Biochemist: The target is fibrinogen-related protein 1 isoform 4 from Penaeus vannamei: MRPRRRVSARRTSGSGSGGWTTFLKRQQQSVQEDFARQWEEYRDGFGDVNSEHWLGLENLHKMTAAEPMVLRLEVKAFDGASRWAEWGTFSVADSETQYKLTVGDYSANSTLGDPLTFSRNISGMAFSTLDRDNDKLSLDCVEYYSSGGGWWYASCSDIKPTAPLTSSGRLNTLMTMWWTTSYPQWTSLKEVKFMFRPKERSEFCML

The starting antibody Fv, numbered sequentially along each chain, is: VH: QVQLQQSGPELVRPGVSVKISCKGSGYTFSKHVMHWVKQSHAESLEWIGVIIIEFDEINYNQKFKDKATMTVDISSSTAYLELARLTSEDSAIYYCARGYNKKLFAAYWGQGTLVTVSS VL: DIVMTQTPKFLLVSAGDKVTITCKASQSVSSFITWYQQKPGQSPKLLIYYANHRATGVPDRFTGSGYGTDFTFTISTVQAEDLAVYFCQQSRGYPYTFGGGTKVEIK

Structural biologist: Every structure here is computed, as is every judgment of whether binding rises, falls or holds; nothing is measured.

Biochemist: Is VH K31→D + VH K102→V predicted to retain less affinity than the starting baseline?

Structural biologist: Yes, less. VH K102, in CDR-H3, forms salt bridges with target D133 and D135 and hydrogen bonds with the backbone of L137 and D140. Valine, short and uncharged, only rests against target S138 and D140. In CDR-H1, aspartate loses a faint touch on target S138. Removing positive charge beside an acidic loop is the likely cost.

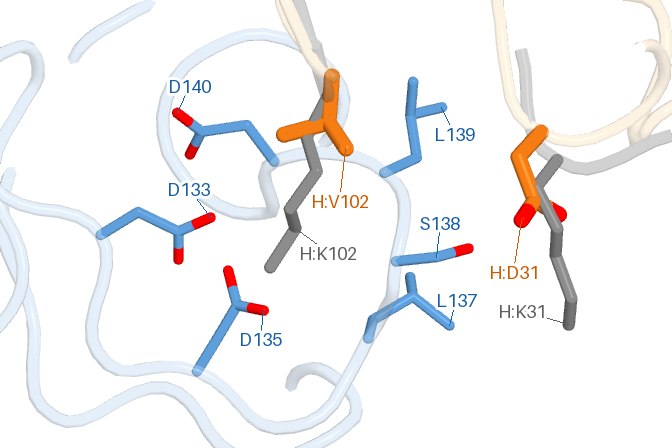
VH K102→V and VH K31→D, old side chains gray and new ones orange, with target D133, D135 and L137 to D140 in blue. Only one of the repeated predictions is pictured each time, with dashes for its possible hydrogen bonds; a bond that most other predictions lack is treated as absent in the text.

Biochemist: Will VH E54→L + VH E57→D let the binder engage more strongly?

Structural biologist: Yes, more strongly in the prediction, and this becomes the baseline. In CDR-H2, VH L54 trades a hydrogen bond to target S138 for nonpolar contact with L137, while VH D57 keeps the bond to target Y144. VH K31 also settles against target S138, and VL F32 against A36. Leucine may suit this hydrophobic spot better than an acid.

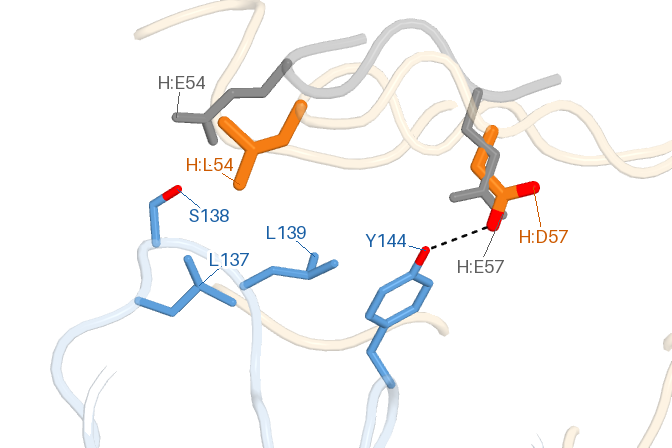
VH E54→L and VH E57→D with target L137, S138, L139 and Y144.

Biochemist: Weaker or stronger with VH L104→G + VL H53→K?

Structural biologist: Much weaker, as modelled. Glycine keeps CDR-H3's backbone hydrogen bond to target E143 but has no side chain to cover L139, E143 and Y144. In CDR-L2, lysine preserves histidine's contacts with target Q38 and D131 and adds a salt bridge to D131, apparently too little compensation.

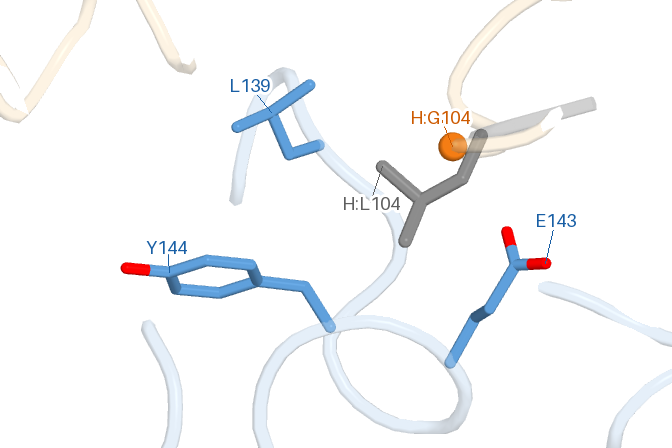
VH L104→G with target L139, E143 and Y144.

Biochemist: Does the VL S30→L + VL S31→T mutant retain less affinity?

Structural biologist: Yes, far less is predicted. These CDR-L1 serines hydrogen-bond to target D34 and Q38, respectively. Their replacements lose both bonds and merely graze the target. VL Y50 also loses target Q38 and D131, and VL F32 loses A36. Small polar side chains seem to fit this edge best.

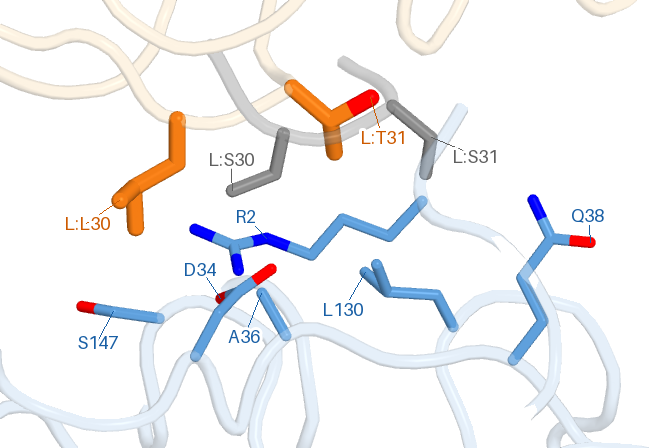
VL S30→L and VL S31→T with target residues including D34, A36, Q38 and L130.

Biochemist: Will VH F55→V + VL F32→Y tighten binding?

Structural biologist: No, it is expected to be far looser. VH F55 in CDR-H2 spans target L137, L139 and Y144; valine reaches only Y144. In CDR-L1, tyrosine keeps target L130 and hydrogen-bonds to the G148 backbone, but loses A36. VH K102's hold on the acidic loop also frays, so shrinking the hydrophobic cover may disturb its neighbours.

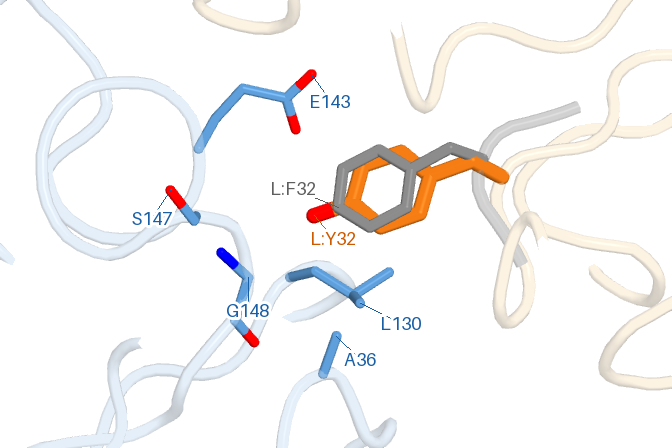
VL F32→Y with target A36, L130, E143, S147 and G148.

Biochemist: Weaker or stronger with VL F32→I + VL Y50→F?

Structural biologist: Stronger by prediction, so both edits join the baseline. Both residues still lie against target L130, and VL F50 in CDR-L2 keeps its backbone hydrogen bond to target Q38. Yet isoleucine gives up target A36 and G148, and phenylalanine gives up D131, so the contacts don't explain the gain.

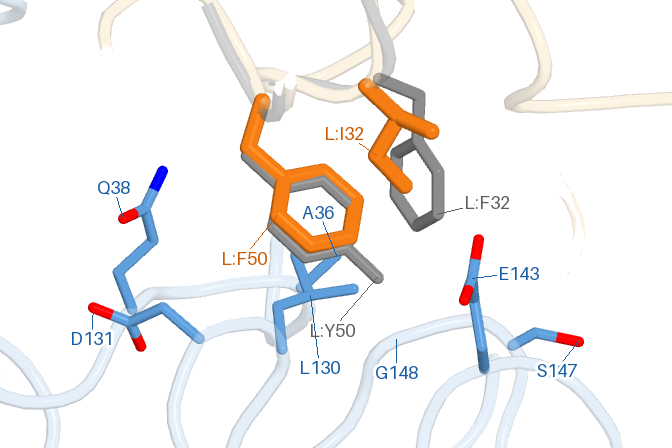
VL Y50→F and VL F32→I with target residues including A36, Q38, L130, D131 and G148.

Biochemist: Does VH F55→M + VL S30→T leave less affinity?

Structural biologist: Yes, much less computed affinity. Methionine reaches target L139 and Y144 but misses L137, although VH I52 picks up L139. Threonine sits against target D34 and A36 without serine's hydrogen bond. Either the missing ring or the missing bond could be responsible.

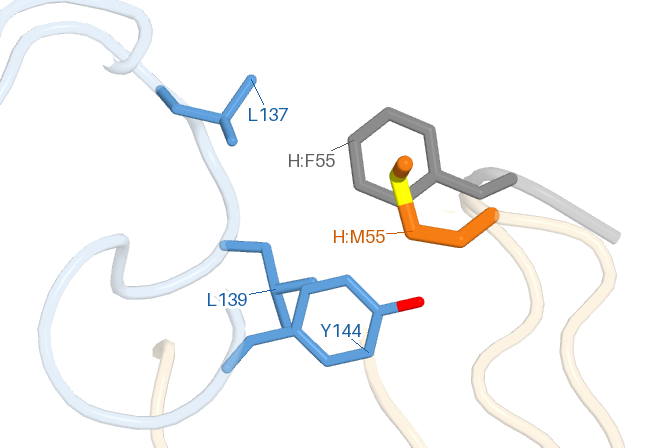
VH F55→M with target L137, L139 and Y144.

Biochemist: Will VH V33→I + VH I52→L strengthen the hold?

Structural biologist: No, the modelled hold weakens. At VH 33 in CDR-H1, either residue only brushes target L139. VH L52 in CDR-H2 adds target L139 to its contact with Y144, but VH D57 loses its bond to Y144 and VH K31 leaves S138. The reshaped packing may displace useful neighbours.

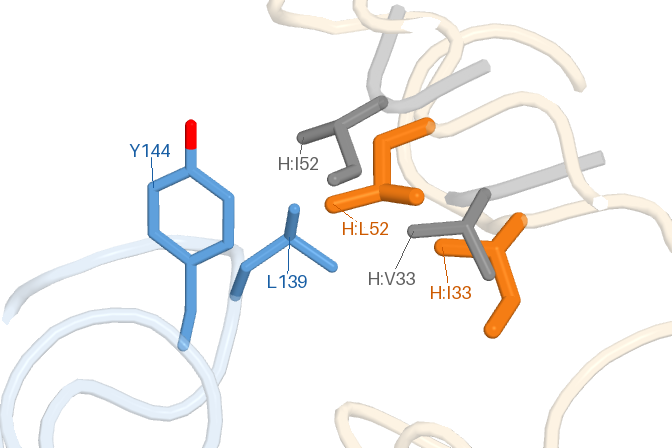
VH I52→L and VH V33→I with target L139 and Y144.

Biochemist: Weaker or stronger with VH F55→Y + VL F50→D?

Structural biologist: Predicted to be far weaker, with no reliable placement of the binder, so the new contacts are unknown. Both phenylalanines lie against target leucines in the baseline. Aspartate would bring negative charge near target L130 and D131, plausibly a poor match, but the added hydroxyl at VH 55 could matter too.

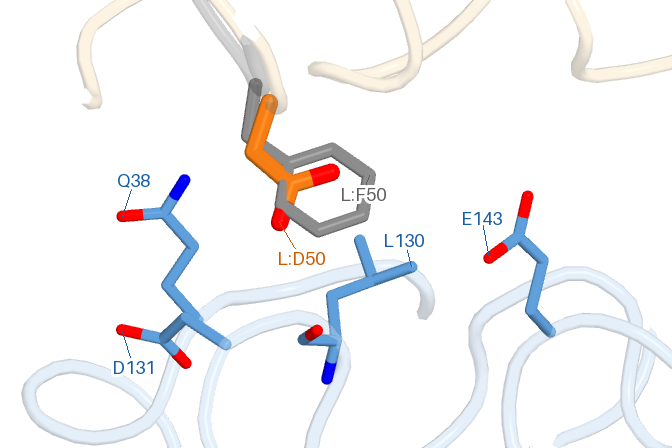
VL F50→D with target Q38, L130, D131 and E143.

Biochemist: Does VH D57→E + VL F50→Y retain less affinity?

Structural biologist: No, about the same is predicted, and the baseline stays. Both edits restore starting residues. Glutamate keeps the hydrogen bond to target Y144 and leans on it too; tyrosine adds contact with target D131 and a bond to E143. This hints that the earlier gains owe more to VH L54 and VL I32, though these reversions could offset each other.

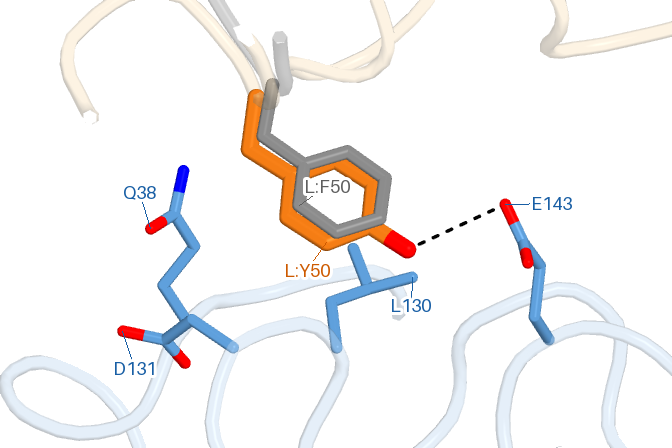
VL F50→Y with target Q38, L130, D131 and E143.

Biochemist: Will VH F105→Y + VL R92→K engage the target more strongly?

Structural biologist: No, less strongly in the model. Either ring at VH 105 in CDR-H3 only skims target E143. In CDR-L3, lysine swaps arginine's hydrogen bond to the target S147 backbone for a salt bridge with D34. The charge is conserved, so arginine's reach and bonding geometry may be what counts.

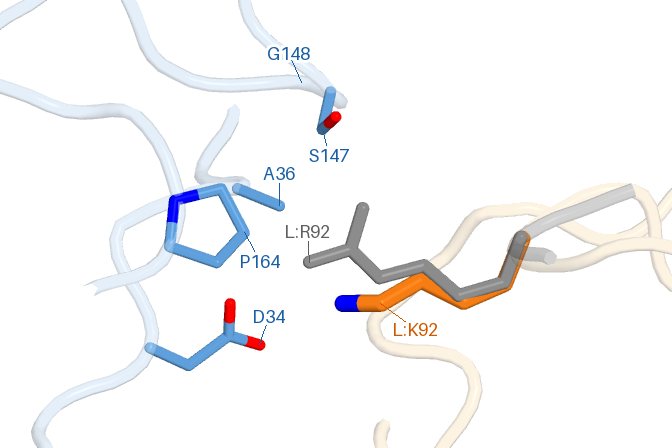
VL R92→K with target D34, A36, S147, G148 and P164.

Biochemist: Weaker or stronger with VH L104→Q + VL F50→W?

Structural biologist: Far weaker, as computed. Glutamine keeps leucine's contacts with target E143 and Y144, but puts a polar amide against that helix. Tryptophan keeps target L130 and gains D131 and a bond to E143, yet both it and VL H53 lose their bonds to target Q38. The larger ring may push CDR-L2 out of position.

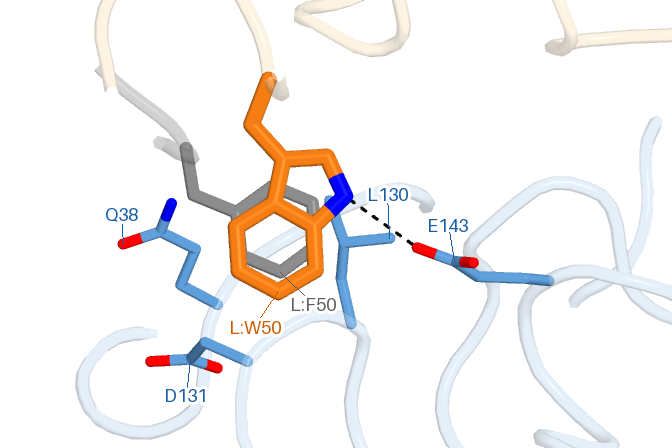
VL F50→W with target Q38, L130, D131 and E143.

Biochemist: Does VH L104→R + VL H53→Y retain less affinity?

Structural biologist: Yes, far less is expected. Arginine stays on target E143, without a salt bridge, and loses Y144. Tyrosine moves histidine's hydrogen bond from target Q38 to D131. VH F55 also leaves target L137, and VH K102 loses its backbone bond to D140. Positive charge evidently isn't useful everywhere on this acidic surface.

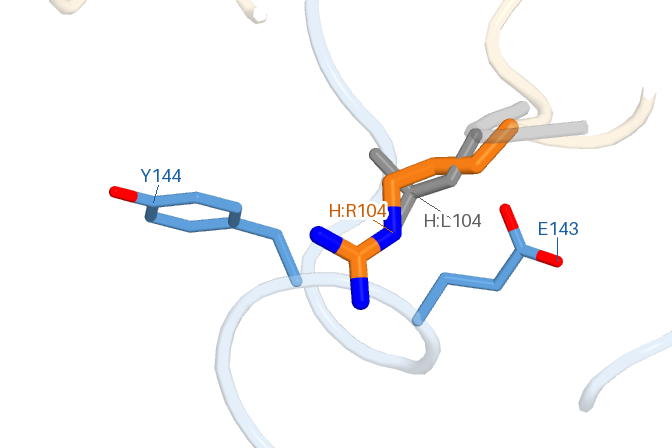
VH L104→R with target E143 and Y144.

Biochemist: Will VH L104→F + VL Y96→R let it bind more strongly?

Structural biologist: No, much less strongly by prediction. Phenylalanine keeps leucine's contacts and adds target L139, while VL R92 gains a salt bridge with target D34. Neither residue at VL 96 in CDR-L3 steadily contacts the target. The contacts don't explain the drop; crowding or disturbed VH–VL packing is possible.

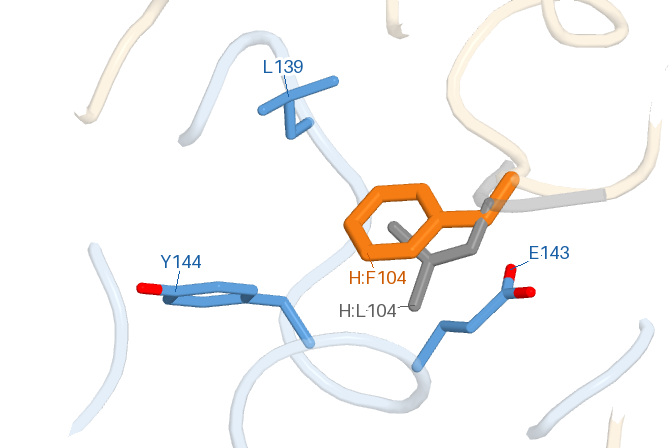
VH L104→F with target L139, E143 and Y144.

Biochemist: Which design comes out best overall?

Structural biologist: The one carrying VH E54→L + VH E57→D + VL F32→I + VL Y50→F, predicted to bind better than the start, with a confidently modelled interface: VH: QVQLQQSGPELVRPGVSVKISCKGSGYTFSKHVMHWVKQSHAESLEWIGVIIILFDDINYNQKFKDKATMTVDISSSTAYLELARLTSEDSAIYYCARGYNKKLFAAYWGQGTLVTVSS VL: DIVMTQTPKFLLVSAGDKVTITCKASQSVSSIITWYQQKPGQSPKLLIYFANHRATGVPDRFTGSGYGTDFTFTISTVQAEDLAVYFCQQSRGYPYTFGGGTKVEIK

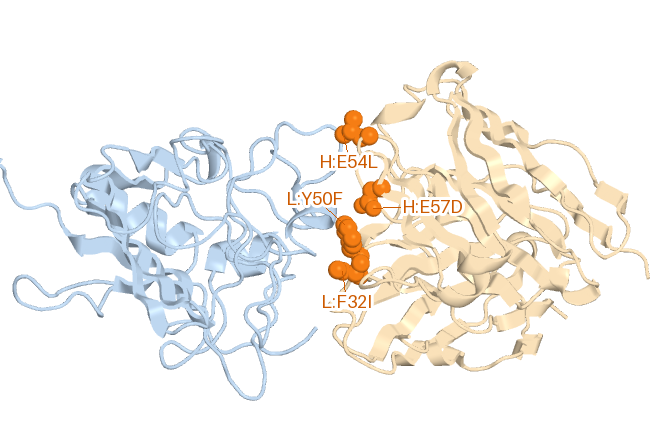
The final complex, target pale blue and binder pale orange, with side chains that differ from the start as orange spheres.

Biochemist: What does this target want from a binder?

Structural biologist: The predictions favor lysines at VH 102 and 103, facing target D133, D135 and D140. Around target L137, L139 and Y144, they favor hydrophobic VH I52, L54, F55 and L104, with either acid at VH 57 bonding to Y144. Target L130 suits VL I32 beside phenylalanine or tyrosine at VL 50. The polar edge suits VL S30 and framework Y67 at target D34, VL S31 and H53 at Q38, and VL R92 at the S147 backbone.

They disfavor mutants that strip charge from VH 102, replace VH F55 or L104, enlarge VL S30, or put aspartate or tryptophan at VL 50. Edits come in pairs throughout, so each single preference is an inference, and extra contacts alone don't ensure better predicted binding.